The surface this nanobody covers on its target, a bacterial DUF4160 domain-containing protein, spans several strands, their neighboring loops and one side of a helix. It mixes hydrophobic side chains with charged ones.

Target sequence: MVTVHRAAGFRFIIYVDDHAPAHIHAVGPGEAKIDISGAAPRLVWAHGLTRADVRRVMAIVVEQQAMLLSRWRDIHG

Starting nanobody: EVQLVESGGGLVQPGGSLTLSCAASGFTFSTNSLAWYRQAPGKKRELVAGIDYSRDTKYMDSVKGRFTISRDNAKNSVYLQMNSLRAEDTAVYYCAAIIAGDENFEYWGQGTLVTVSS

Modelled complex:
């Protein structure tokens, strides 16, 4: 796994052995999976997170989507 | 209106098997993630298994190799096949949907009771 960003008590992770579409795992008090392949990020699932945590995670991913996609391409080609 | 209706719960002996079903309506089933949660008396509700719209699955460690989540997009249904059941699997099992872009991220069914006892 590769930690590509840290914010608000979360680690944003790309797994090297994963597959398309491009996505990010946000790991903190719980975990969320976010699809970043489209025009805007899309929540795939969340577990162990409050609604406020999910909103905070989604806001961070929206802000950082271009960087996260660049890191995804660097890792998966 | 989003609706999730579980069925298939019941009383089963240790080592037995049971299949839970969940029929969904009120949202686009094929593009959203589904999950099974459970809550035993005195415990917090916990994720048992999830399946996303790409059919990637996730399982809690204690059920890996025993439980299988699956989905049938034509029938708007998600299933949990439970094998090699143990007393600690006794719980109310809830079907849940994660609907992207919805203000309330998660929707839940009313639950179905599974009791594993001799």
């Amino acid at each position: 796994m590769v930690t590509v960003h840290r914010a608000a008590g979360f680690r944003f992770i790309i797994y090297v052995d994963d597959h398309a579409p491009a996505h990010i795992h946000a790991v903190g008090p719980g975990e969320a999976k976010i699809d970043i392949s489209g025009a805007a990020p899309r929540l795939v699932w969340a577990h162990g997170l409050t609604r406020a945590d999910v909103r905070r995670v989604m806001a961070i991913v929206v802000e950082q989507q271009a960087m996260l996609l660049s890191r995804w391409r660097d890792i998966h080609g | 209106e989003v609706q999730l209706v579980e069925s298939g719960g019941g009383l089963v002996q240790p080592g037995g098997s049971l299949t839970l079903s969940c029929a969904a309506s009120g949202f686009t089933f094929s593009t959203n993630s589904l999950a099974w949660y459970r809550q035993a008396p005195g415990k917090k509700r916990e994720l048992v298994a999830g399946i996303d719209y790409s059919r990637d699955t996730k399982y809690m460690d204690s059920v890996k190799g025993r439980f299988t989540i699956s989905r049938d997009n034509a029938k708007n249904s998600v299933y949990l096949q439970m094998n090699s059941l143990r007393a600690e699997d006794t719980a109310v099992y809830y079907c849940a949907a994660i609907i992207a872009g919805d203000e309330n991220f998660e929707y839940w069914g009313q639950g179905t009771l599974v009791t594993v006892s001799s």

All structures and effects here come from a structure prediction model, with no binding measured. Residues are numbered sequentially along each chain, not by an antibody scheme. Each mutant is built on the parent sequence, the best design up to that point.

The first mutant combines T31W, N32E, S33M and D56Q. In the binder's CDR1, the Thr31 backbone and Asn32 hydrogen-bond to target Arg42, and Ser33 to the backbone of target Val44; in CDR2, Asp56 engages target His19 and Lys33. When these substitutions are introduced, predicted binding is weakened. No reliable pose emerges, perhaps because several polar contacts are disturbed together.

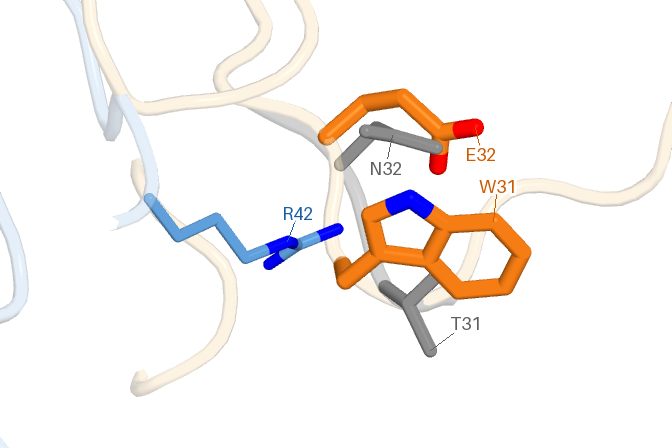
T31W and N32E laid onto the parent's pose near Arg42, with old side chains gray, new ones orange and target residues blue. Each close-up shows one of several predicted models, with close polar atoms joined by dashes; the discussion ignores those that don't recur across predictions.

E103L replaces a CDR3 glutamate that only grazes target Arg55. With it, modelled binding comes out about equal to the parent's, and the parent stays. The leucine also just grazes Arg55, which may be why little changes.

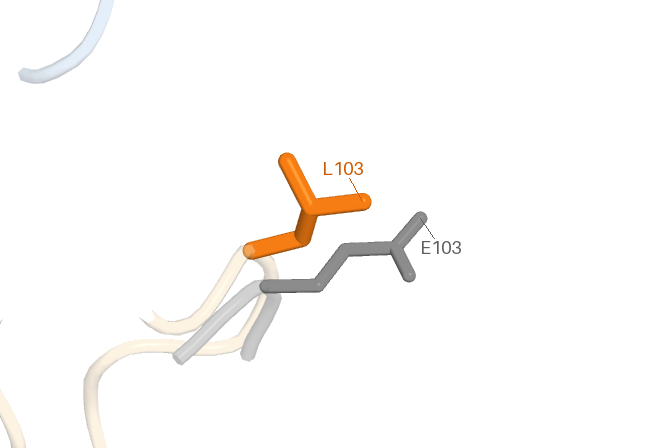
E103L, with no target residue close enough to draw.

N32Y changes only the CDR1 asparagine that hydrogen-bonds to target Arg42. Against the parent sequence, it is predicted to make a poorer binder. The pose becomes uncertain; a bulky ring may not fit where the small amide did.

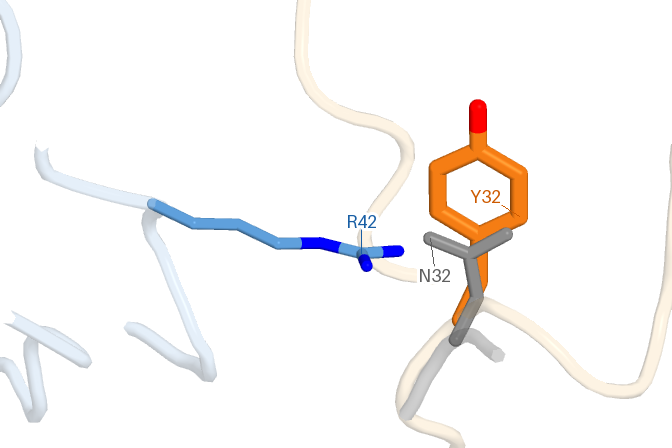
N32Y beside target Arg42.

T31D, S54F, F105Y and E106F span all three CDRs. Thr31 bonds through its backbone to target Arg42, and Phe105 rests on target Leu43, Arg51, Val54 and Arg55. Ser54 merely brushes target Pro21, as Glu106 does target Ala46 and Arg51. When the four are introduced, predicted binding improves, and this mutant becomes the parent sequence.

Phe54 now lies against target Pro21, Asp35 and Val44, and Phe106 against target Ala46 and Val54. Asp31 keeps the backbone bond, while Tyr105 retains target Leu43 and Val54. Filling two loose spots with rings plausibly helps, though no single substitution can take the credit.

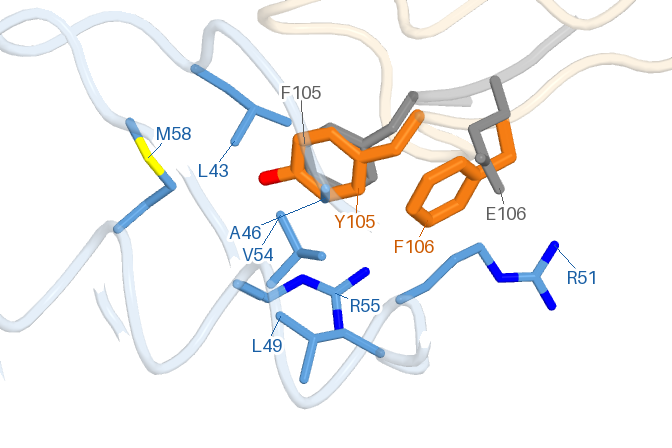
F105Y and E106F among target Leu43, Ala46, Arg51, Val54 and Arg55.

Next come D31E, D52K, F54V and Y105Q. Three alter the residues just placed at target Arg42, Pro21 and Leu43, while CDR2's Asp52 forms a salt bridge with target Lys33. Computed binding comes out far weaker than the parent's, with no dependable pose. Setting lysine against lysine is one likely cause.

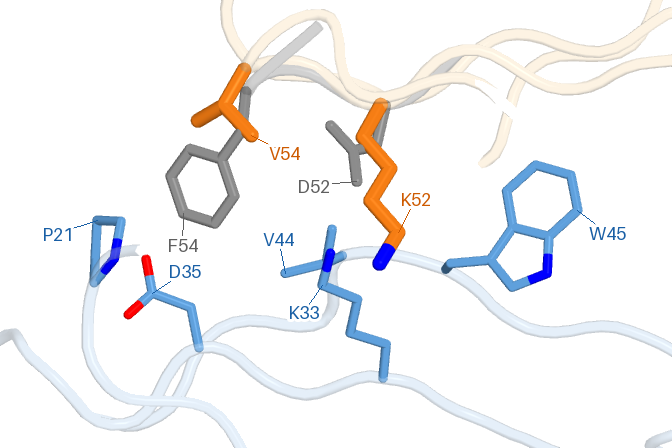
F54V and D52K laid onto the parent's pose near target Pro21, Lys33 and Val44.

D52G by itself removes the side chain that pairs with target Lys33 and touches Val44. It is predicted to leave a far poorer binder. The model cannot place it reliably, suggesting that the salt bridge matters, although glycine may also loosen the loop.

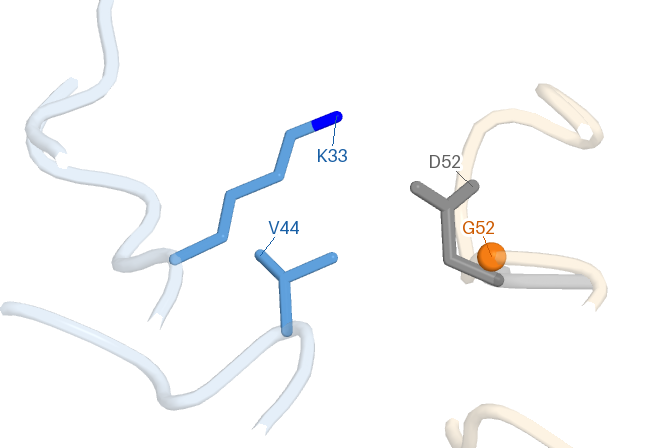
D52G laid onto the parent's pose beside target Lys33 and Val44.

Y53L swaps out a CDR2 ring lying against target Arg42 and Val44. When it is introduced, predicted binding is greatly weakened and the pose is uncertain. Hydrophobicity alone seems insufficient: leucine lacks tyrosine's flat face and hydroxyl.

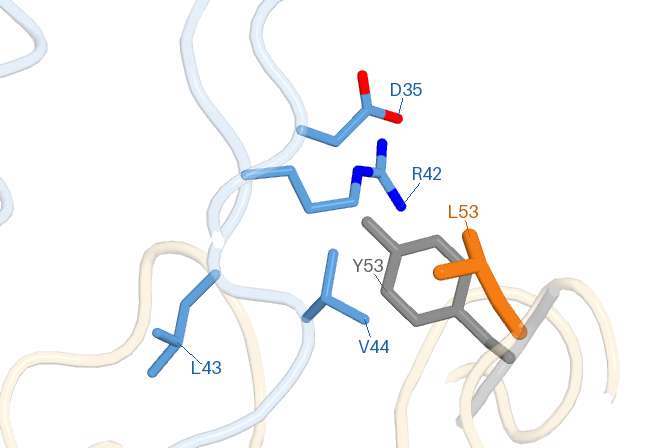
Y53L with target Asp35, Arg42, Leu43 and Val44.

D31T and F54S restore two starting residues, where Asp31 bonds to target Arg42 and Phe54 covers target Pro21, Asp35 and Val44. With both, modelled binding comes out weaker, without a trustworthy pose. Losing the ring is the likelier cause, since threonine made the same backbone bond, but the two are not separated.

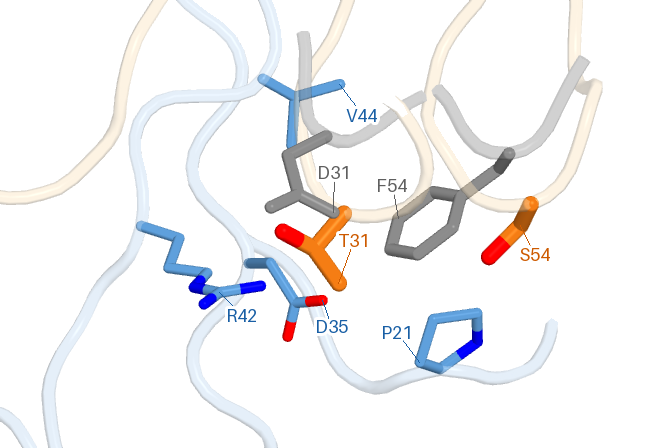
F54S and D31T near target Pro21, Asp35, Arg42 and Val44.

F54M trades that same ring over target Pro21 for a flexible chain. Against the parent sequence, the prediction is a poorer binder. Methionine reaches target Pro21, His23, Lys33 and Asp35 but not Val44, and binder Ala35 and Leu47 lose target Trp45. A rigid aromatic probably fits this patch better.

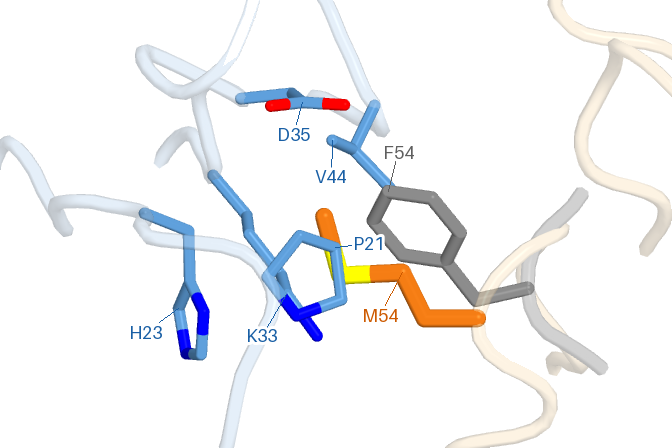
F54M amid target Pro21, His23, Lys33, Asp35 and Val44.

K58I replaces a CDR2 lysine that pairs with target Glu31 and leans on Trp45. When it is introduced, computed binding weakens, and no clear pose is found. Isoleucine cannot supply the charge, which may explain the loss.

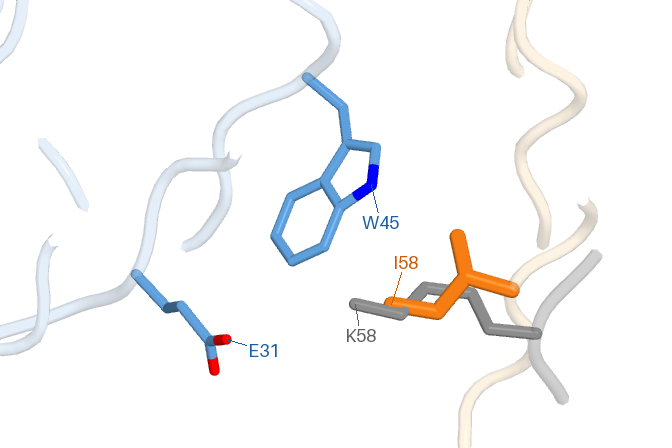
K58I beside target Glu31 and Trp45.

G101D adds a side chain at a CDR3 position with no consistent target contact. With it, predicted binding comes out stronger, and the substitution is carried forward. Asp101 forms a salt bridge with target Arg42, and binder Tyr53 gains a hydrogen bond to that arginine. Matching its positive charge is the likely benefit.

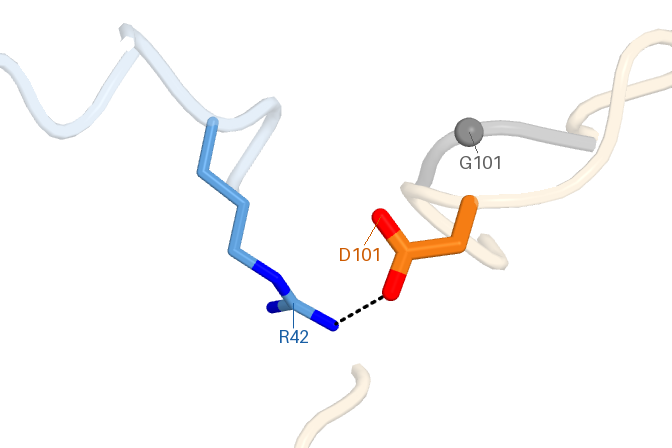
G101D beside target Arg42.

D52E lengthens the acid paired with target Lys33, while A100Y enlarges a CDR3 alanine tucked against target Arg42 and Leu43. Together they are predicted to make a far poorer binder. The pose is unresolved; either site may lack room for a larger residue.

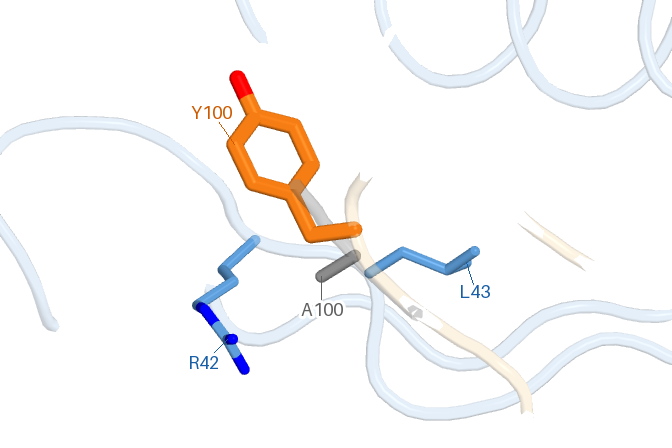
A100Y laid onto the parent's pose at target Arg42 and Leu43.

E103L returns in the current parent sequence, where the glutamate skims target Arg51 and Arg55. When it is introduced here, predicted binding is weakened. The Leu103 backbone hydrogen-bonds to target Arg55, and binder Tyr53 shifts its hydrogen bond from target Arg42 to Asp35. These contacts do not clearly explain the drop.

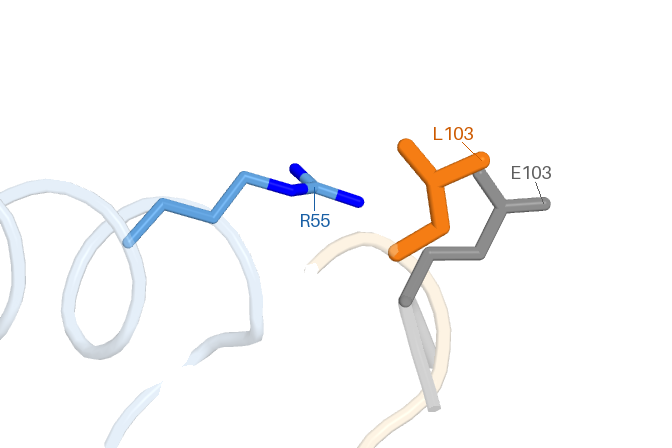
E103L near target Arg55.

The next mutant pairs E103L with R55G, which removes the binder's own Arg55, a CDR2 residue without a stable target contact. With both, modelled binding comes out stronger than the parent's, and both are kept. Leu103 again bonds to target Arg55, and Gly55 makes no lasting contact, but binder Tyr53 and Phe54 gain packing on target Arg42 and His23, respectively. Since E103L alone hurt this parent, R55G appears responsible, perhaps by letting CDR2 settle or by removing positive charge near a basic surface.

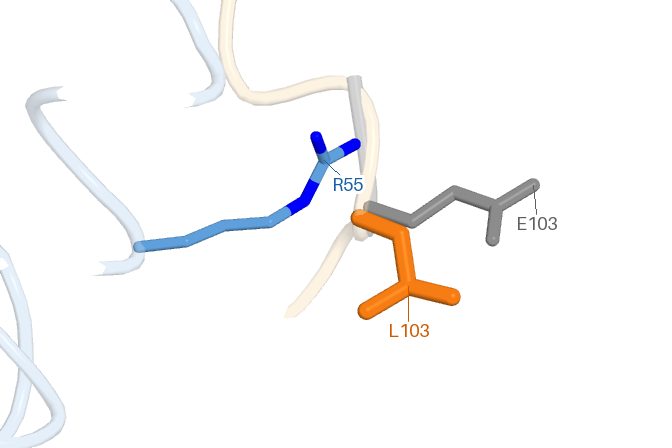
E103L in the double mutant, near target Arg55.

D31I, F54D, D101G and F106E arrive together. Asp31 and Asp101 hold target Arg42, Phe54 covers the patch around target Pro21, and Phe106 contacts target Ala46, Arg51 and Val54. The predicted result is a far poorer binder with no credible pose. Placing acids on hydrophobic contacts while deleting a salt bridge probably compounds the damage.

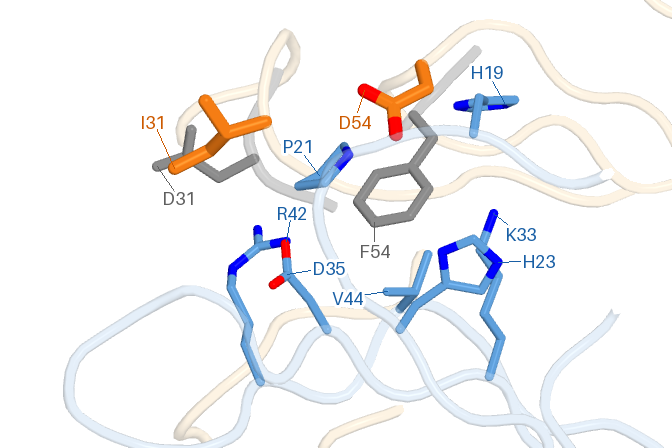
F54D and D31I with target Pro21, His23, Asp35, Arg42 and Val44.

N104D alters a CDR3 asparagine that lies against target Arg51 and bonds to it through the backbone. When it is introduced, predicted binding is sharply weakened. Asp104 does form a salt bridge with Arg51, but binder Lys58 loses target Glu31, and binder Ala35 and Leu47 lose target Trp45. The new pair may pull the nanobody out of position.

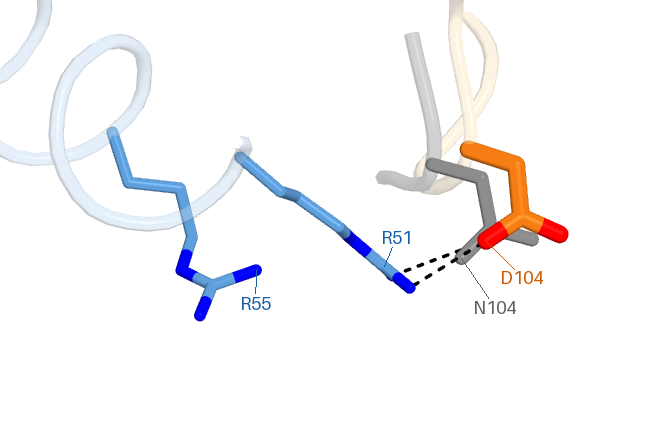
N104D with target Arg51 and Arg55.

K58L and A100G change the lysine at target Glu31 and Trp45 and the alanine at target Arg42 and Leu43. With them, computed binding comes out weaker. Leu58 keeps Trp45 without the salt bridge, Gly100 makes a backbone hydrogen bond with Leu43, and framework Tyr37 loses target His47. As with K58I, the missing charge may contribute.

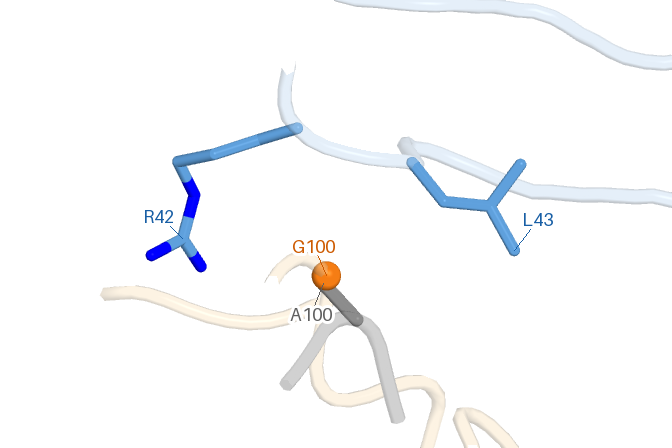
A100G beside target Arg42 and Leu43.

F54W enlarges the ring covering target Pro21, His23, Lys33, Asp35 and Val44. Against the parent sequence, it is predicted to give a far better binder, and it is kept. Tryptophan holds all those contacts and adds target His19, while binder Asn104 and Tyr105 pick up target Arg55. The broader ring seems to cover this patch more fully.

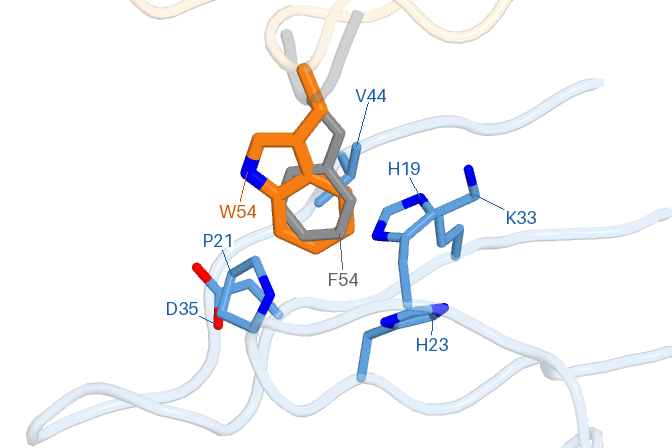
F54W among target His19, Pro21, His23, Lys33, Asp35 and Val44.

Y53E replaces a tyrosine that now hydrogen-bonds to target Arg42 and the Leu43 backbone while resting on Val44. When it is introduced, predicted binding falls steeply, leaving no reliable pose. Together with Y53L, this suggests that neither charge nor hydrophobicity can stand in for the ring and its hydroxyl.

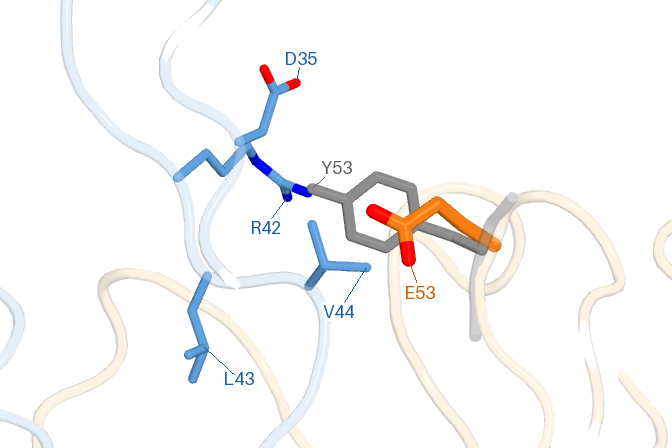
Y53E laid onto the parent's pose near target Asp35, Arg42, Leu43 and Val44.

The best design is therefore the F54W mutant, which differs from the start by T31D, S54W, R55G, G101D, E103L, F105Y and E106F. It has a confidently modelled interface and is predicted to bind far better than the starting nanobody.

Final sequence: EVQLVESGGGLVQPGGSLTLSCAASGFTFSDNSLAWYRQAPGKKRELVAGIDYWGDTKYMDSVKGRFTISRDNAKNSVYLQMNSLRAEDTAVYYCAAIIADDLNYFYWGQGTLVTVSS

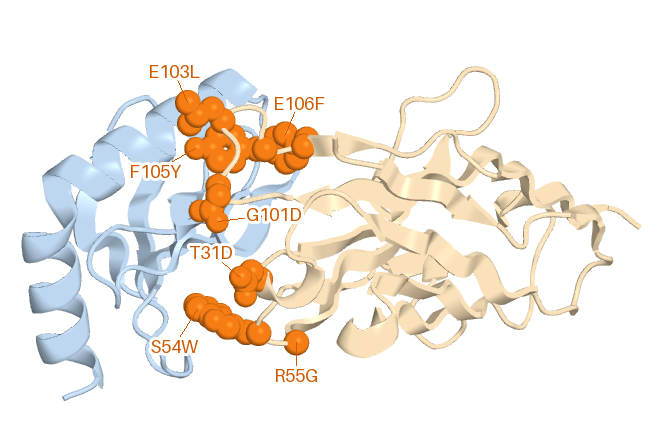
The final complex, with the target pale blue, the binder pale orange and side chains that differ from the start as orange spheres.

Against this target, the predictions favor a CDR2 with a broad aromatic at 54, ideally tryptophan, over the target's Pro21 patch, and tyrosine at 53 beside target Arg42 and Val44. Around these they favor matched charges: binder Asp52 with target Lys33, binder Lys58 with target Glu31, and binder Asp101 with target Arg42. Glycine appears preferable to arginine at binder position 55. The best design also keeps a small alanine at 100 and aromatics at 105 and 106 against the target's strand and helix, though these were never tested singly. The changes to avoid are removing the rings at 53 or 54, breaking those salt bridges, crowding position 32, and putting aspartate at 104, where a new salt bridge comes with lost contacts elsewhere.